Engineer: Which surface does this minibinder cover? The target is a nuclear transport factor 2 family protein from Actinomycetota.

Target sequence: MHPDPRRRGLHEGVRNRARLAGPAAEPDRRGHRRDHARRDRALVRAVVGKRLDHIRSYYAALNTGDPDEVARHFTEDAVHYYTRLGPHEGARTIGEHTKLAVENLDGQWQIANGIEEGDQAVIEWSMTWRDPKTGERRLDRGTEWFLFRDGLIAEVRAYFHGGRRNRSGDLIGFDHKGRGHTVLE

Starting binder: MFSDRFKSLEEAYNLLVEVARENFGEDFARKFSRSVSKLSEESIAAAFSFLLQFGGDAALERLE

The two are predicted to dock like this:
Amino acid sequence: MHPDPRRRGLHEGVRNRARLAGPAAEPDRRGHRRDHARRDRALVRAVVGKRLDHIRSYYAALNTGDPDEVARHFTEDAVHYYTRLGPHEGARTIGEHTKLAVENLDGQWQIANGIEEGDQAVIEWSMTWRDPKTGERRLDRGTEWFLFRDGLIAEVRAYFHGGRRNRSGDLIGFDHKGRGHTVLE
Amino acid sequence: MFSDRFKSLEEAYNLLVEVARENFGEDFARKFSRSVSKLSEESIAAAFSFLLQFGGDAALERLE
Repeated sequence: MHPDPRRRGLHEGVRNRARLAGPAAEPDRRGHRRDHARRDRALVRAVVGKRLDHIRSYYAALNTGDPDEVARHFTEDAVHYYTRLGPHEGARTIGEHTKLAVENLDGQWQIANGIEEGDQAVIEWSMTWRDPKTGERRLDRGTEWFLFRDGLIAEVRAYFHGGRRNRSGDLIGFDHKGRGHTVLE
Repeated sequence: MFSDRFKSLEEAYNLLVEVARENFGEDFARKFSRSVSKLSEESIAAAFSFLLQFGGDAALERLE
């Protein structure tokens, strides 16, 4: 069962929306473009983009290392699942876990792209960090599925490639840099 | 999850620090100990997950 003493929330100034639109709305001026399809897709993305905007705000909060800012993006009973770890239950626990990575590893997350439909969204992400023993930079990559409830994240399922044997989470043969993903130098 | 496997909070914290020291060295272990001591008891599992995610093979062997 979910225990639930939600004694958090001293932080005011709730911020649960990012101004950063998902697809960078660049009105591409290709020479021969005459397409209502472009406008229709842009409208559909704007309508469906609220989930991705929320996720971008969540990722910005991750990078601050402030667990209260992270937790505000989740329902109180949210659950975050991981590829190799047991789940983290509760918005507070989710926020505290990410704080450790920022504080101890200089962790920083990026979103390369994403899609959404209804109360679901999926993104591709990366996380750069530094091994404090060796000073080496490392990079994890993965995808996350998000389920929303009442405008907040209620569930995350993280599938990722990274960790101790991984110098980089690169997909073999994929041009991460050319496709706009973050890369290590 | 890991809190269910320990008889006391002190035992859990001591193991966290020991594993951190083995994987990342004494200076890191001291800093990590401070970070963990500020966490809620509910978030001790997050600290173990941190070591499993970012630690090396030694962390895996100690924590399974």

Analyst: It covers the target's helical stretch from Glu96 to Leu105, the strand residues Met127 and Trp129, and nearby loops. All structures and binding effects here come from computer modelling rather than measurement. Each design is compared with its parent, the best one so far.

Engineer: What does Gly56 to Tyr do in the binder?

Analyst: This loop glycine only grazes target Arg164. The design comes out behind in the prediction, with no reliable pose. The loop may need glycine's flexibility.

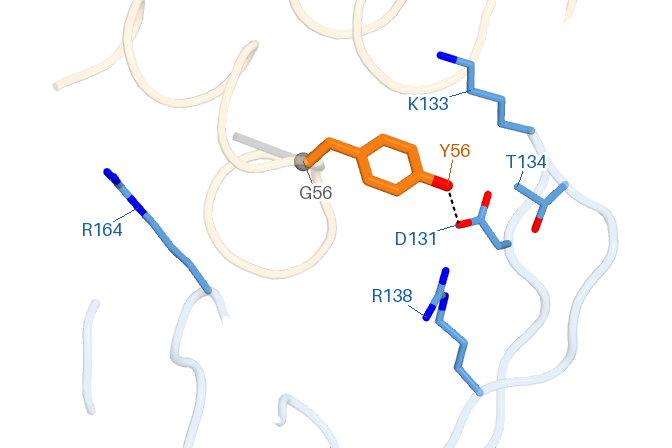
Gly56 to Tyr near target Arg164, with the old residue gray, the new one orange and the target blue. Throughout, dashed lines are the polar contacts of just the one model drawn; the text goes by what most predictions agree on, which may be fewer bonds.

Engineer: And Phe28 to Met, Phe32 to Tyr and Leu60 to Phe together?

Analyst: In helix 2, Phe28 rests on target Asn104 and Pro132, while Phe32 brushes target Leu100 and Asn104. Leu60, in helix 4, has no lasting contact. The combination is strongly disfavored by the calculation. Its placement is uncertain, and no single replacement can be blamed.

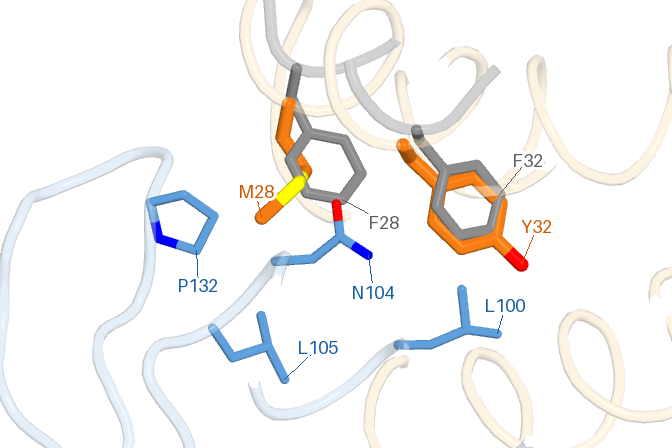
Phe28 to Met and Phe32 to Tyr beside target Leu100, Asn104 and Pro132.

Engineer: What about Ser37 to Asp?

Analyst: This loop serine has no regular target partner. The replacement is expected to enhance affinity, and this design becomes the parent. Asp37 forms a salt bridge with target Lys99, and in the shifted pose binder Ser35 gains a backbone hydrogen bond to that lysine. Charge pairing probably outweighs the contacts lost at target Glu96.

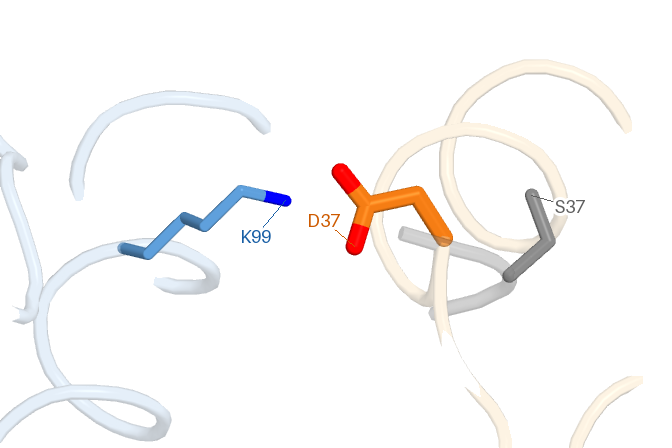
Ser37 to Asp beside target Lys99, with the old binder overlaid on the new pose.

Engineer: Next door, Val36 to Leu?

Analyst: Val36 lightly touches target Leu100. Leucine is expected to reduce affinity. It finds no steady contact, and the binder moves, breaking Asp37's bridge to target Lys99, which may explain the loss.

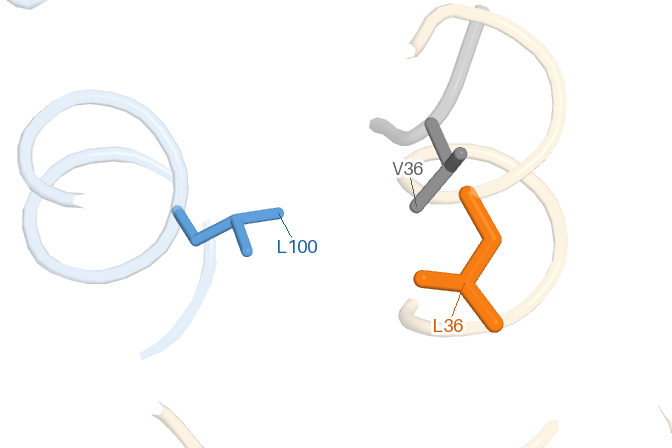
Val36 to Leu near target Leu100.

Engineer: How do Phe28 to Tyr, Ser35 to Met and Ala47 to Met fare?

Analyst: Phe28 lies against target Asn104 and Pro132. Ser35, in helix 2, hydrogen-bonds with target Lys99 and Asn104, and Ala47, in helix 3, skims target Leu100. The design comes out far behind in the prediction, without a dependable pose. Lost hydrogen bonds or added bulk could contribute.

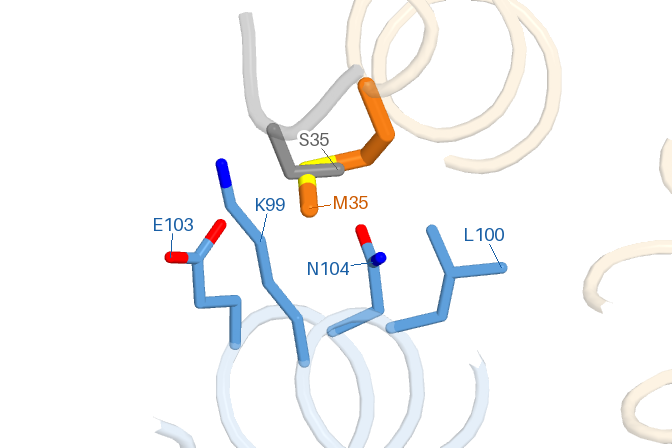
Ser35 to Met among target Lys99, Glu103 and Asn104.

Engineer: Phe50 to Tyr adds a hydroxyl. What follows?

Analyst: Phe50, in helix 3, nestles among target Leu100, Ala101, Asn104 and Leu105. Tyrosine is heavily disfavored by the calculation, and no convincing complex emerges. This largely nonpolar patch probably cannot repay the cost of stripping water from a hydroxyl.

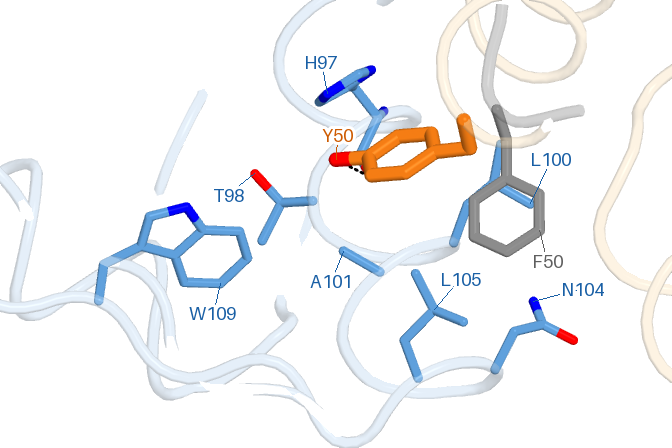
Phe50 to Tyr among target Leu100, Ala101, Asn104 and Leu105.

Engineer: And one turn along, Phe54 to Tyr?

Analyst: Phe54 contacts target Leu105, Met127 and Trp129. This design is favored by the calculation and is carried forward. Tyr54 retains target Leu105 and Trp129 but gains no hydrogen bond, so the contacts leave the improvement unexplained.

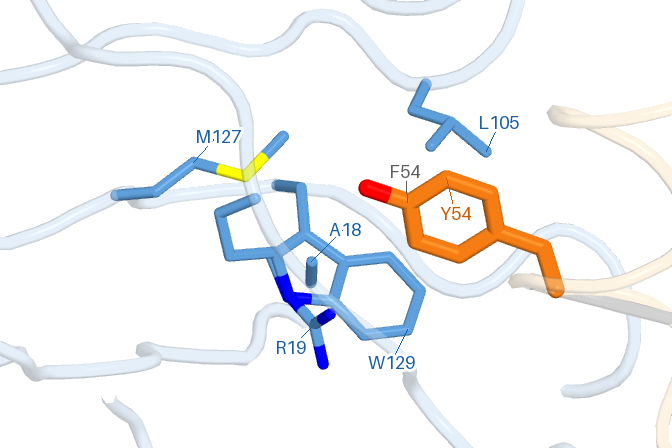
Phe54 to Tyr near target Leu105, Met127 and Trp129, with the old binder overlaid on the new pose.

Engineer: What happens with Ala46 to Arg?

Analyst: Ala46, in helix 3, sits against target Glu96 and His97. Arginine is expected to reduce affinity sharply. It keeps only target Glu96, and the displaced binder loses contacts with target Glu103. Despite the neighboring negative charge, there is probably too little room.

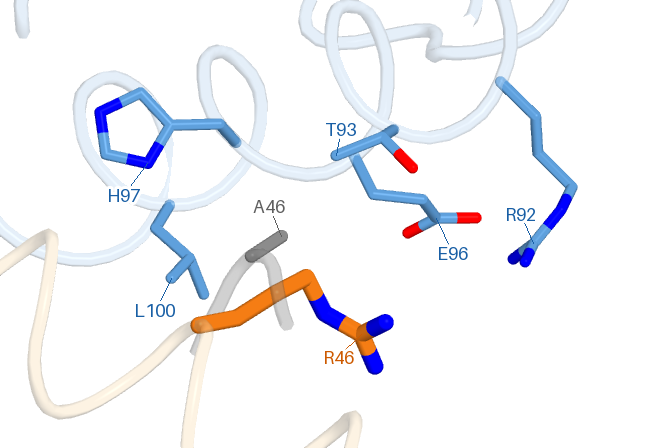
Ala46 to Arg beside target Glu96 and His97.

Engineer: How about Asp37 to Tyr, Ala47 to Tyr and Asp57 to Gln?

Analyst: Asp37 pairs with target Lys99, Ala47 grazes target Leu100, and Asp57, in helix 4, has no consistent partner in this parent. In the prediction, the trio comes out far behind and lacks a credible pose. Removing the salt bridge is one possible cause.

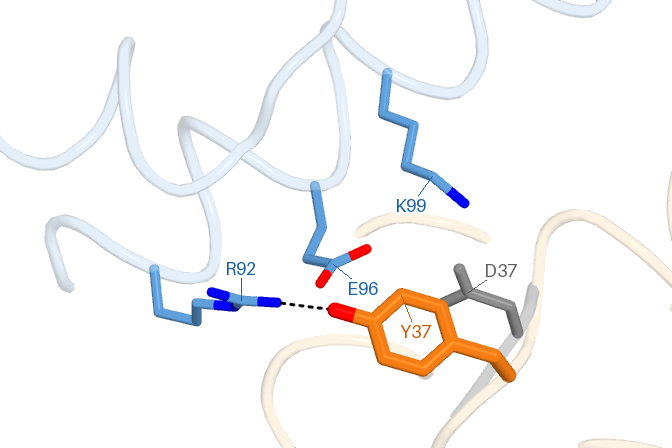
Asp37 to Tyr near target Arg92, Glu96 and Lys99.

Engineer: And going smaller, with Phe28 to Ser, Val36 to Ser and Leu60 to Ala?

Analyst: Phe28 covers target Asn104 and Pro132, Val36 brushes target Leu100, and Leu60 makes no steady contact. The calculation strongly disfavors this set and cannot place it confidently. Losing so much nonpolar surface might weaken both interface and fold.

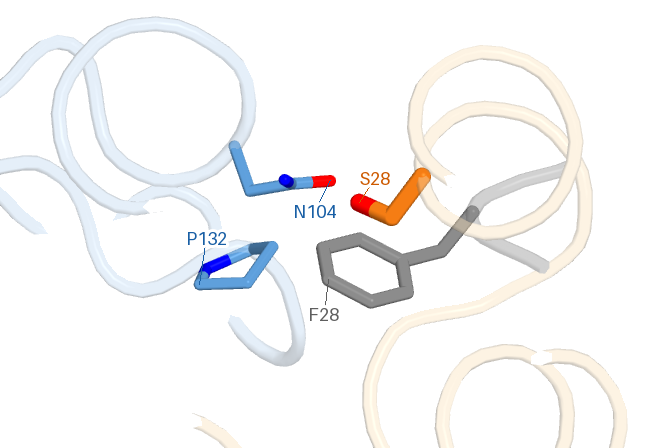
Phe28 to Ser beside target Asn104 and Pro132.

Engineer: What does Phe28 to Thr do alone?

Analyst: It removes the ring spanning target Asn104 and Pro132, and is expected to reduce affinity greatly. Thr28 reaches only the proline, the pose moves, and binder Lys38 loses its salt bridge with target Glu96. Threonine seems too short to cover this patch.

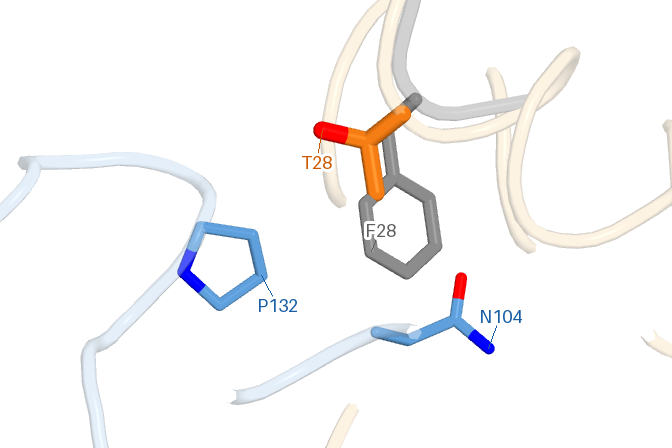
Phe28 to Thr beside target Asn104 and Pro132.

Engineer: What of Lys31 to Asn, Ser35 to Met and Glu42 to Gln?

Analyst: Lys31, in helix 2, hydrogen-bonds to the backbone of target Glu103, and Ser35 to target Lys99 and Asn104. Glu42, in helix 3, leans on target Arg92 and Thr93. This design falls far behind in the prediction, its pose unresolved. Both designs containing Met35 fare badly, though neither isolates it.

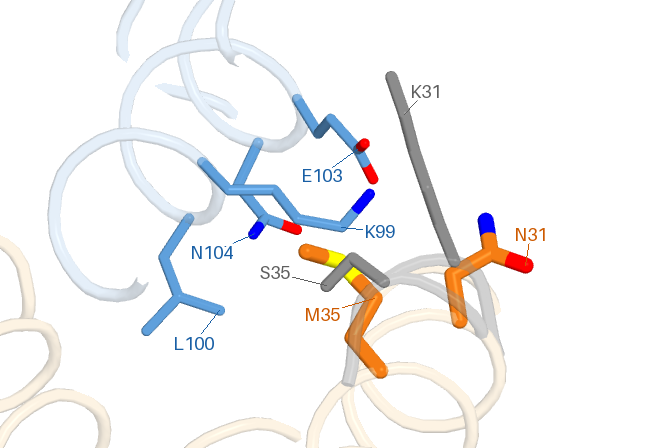
Ser35 to Met and Lys31 to Asn near target Lys99, Glu103 and Asn104.

Engineer: And Gln53 to Tyr?

Analyst: Gln53, in helix 3, touches target Leu85 and hydrogen-bonds to target His97. Tyrosine is disfavored by the calculation. In an altered pose it meets target Leu85 and Phe160 and bonds to target Asp140. These contacts apparently do not make up for the histidine bond.

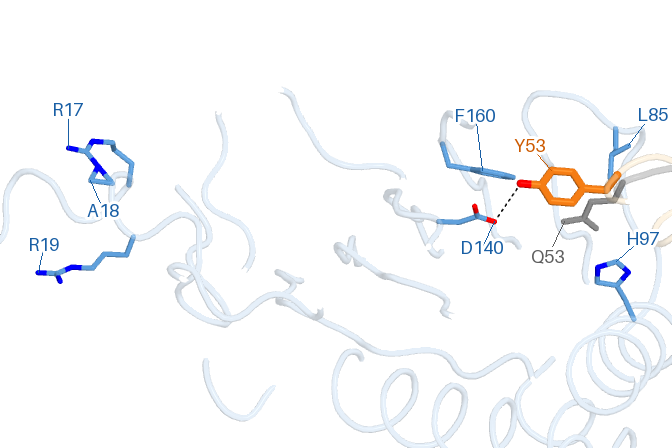
Gln53 to Tyr among target Leu85, His97, Asp140 and Phe160.

Engineer: Where do Phe28 to Glu, Glu42 to Trp and Ala46 to Asn land?

Analyst: Phe28 meets target Asn104 and Pro132, Glu42 target Arg92 and Thr93, and Ala46 target Glu96 and His97. Together the replacements are expected to reduce affinity substantially. No trustworthy pose results, perhaps through both ring loss and crowding.

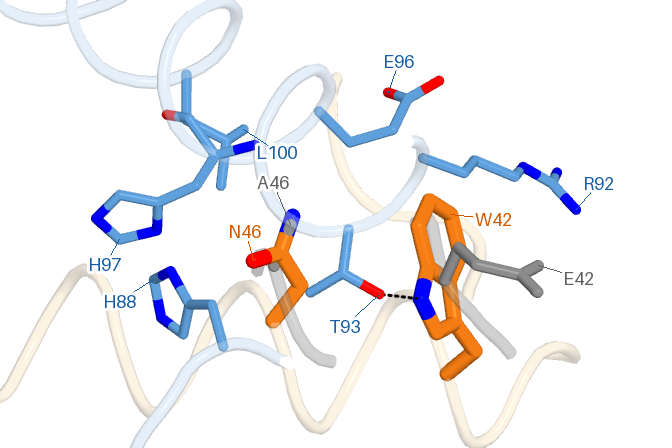
Ala46 to Asn and Glu42 to Trp near target Arg92, Thr93, Glu96 and His97.

Engineer: What about Ser35 to Asp?

Analyst: Besides its hydrogen bonds, Ser35 lies against target Glu103. Aspartate comes out far behind in the prediction. It still bonds to target Asn104 but puts a negative charge beside that glutamate, and binder Asp37 loses its salt bridge. Repulsion likely drives the shift in pose.

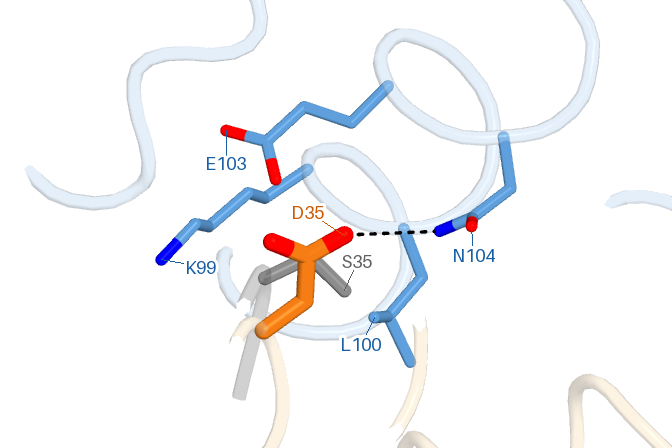
Ser35 to Asp beside target Lys99, Glu103 and Asn104.

Engineer: And Asn23 to Glu, Val36 to Leu and Leu52 to Lys?

Analyst: Asn23 in helix 1, Val36 in the loop and Leu52 in helix 3 make only glancing contact with target Lys133, Leu100 and Leu85, respectively. The design comes out ahead in the prediction and is kept. As the pose adjusts, Glu23 forms a salt bridge with target Lys133, Leu36 settles against target Leu100, and Lys52 just brushes target Leu85. The new bridge may help, but no variant isolates it. Leu36 alone is disfavored, so its effect may depend on context.

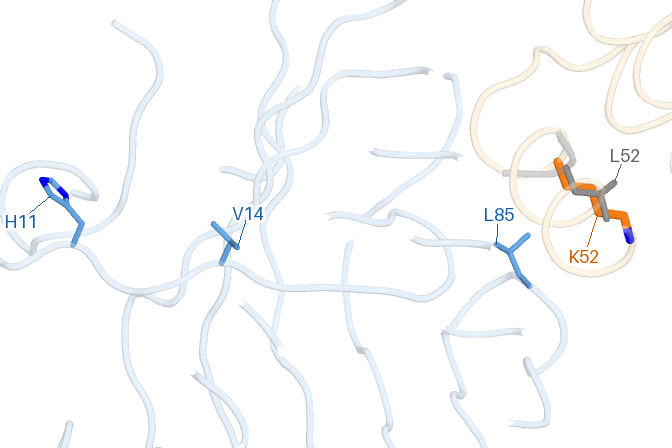
Leu52 to Lys near target His11, Val14 and Leu85.

Engineer: Which design ranks highest overall?

Analyst: That one, far ahead of the start in the prediction. It carries Asn23 to Glu, Val36 to Leu, Ser37 to Asp, Leu52 to Lys and Phe54 to Tyr.

Its sequence: MFSDRFKSLEEAYNLLVEVAREEFGEDFARKFSRSLDKLSEESIAAAFSFLKQYGGDAALERLE

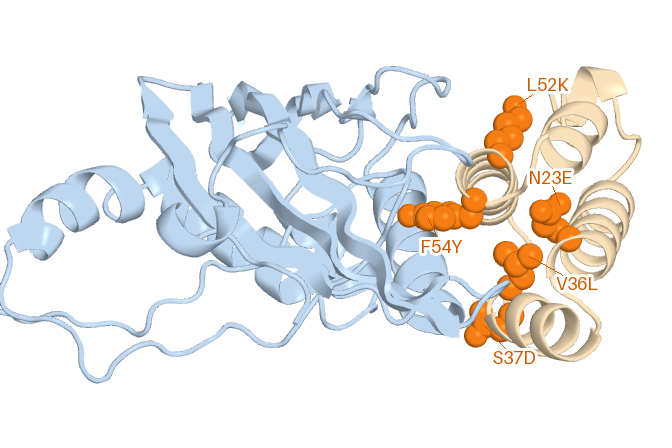
The final complex, with the target pale blue, the binder pale orange and side chains differing from the start as orange spheres.

Engineer: So what does this target want from a binder?

Analyst: The predictions favor aromatic packing: Phe28 on target Asn104 and Pro132, Phe50 on the patch around target Leu100, and Tyr54 on target Leu105 and Trp129. They favor acidic side chains facing lysines, with Asp37 at target Lys99 and, less certainly, Glu23 at target Lys133. Along the target helix, they prefer a small, neutral Ser35, a compact Ala46 and a hydrogen-bonding Gln53. In the binder, they disfavor a hydroxyl on Phe50, a short replacement for Phe28, negative charge at 35, arginine at 46, and tyrosine at 53 or 56.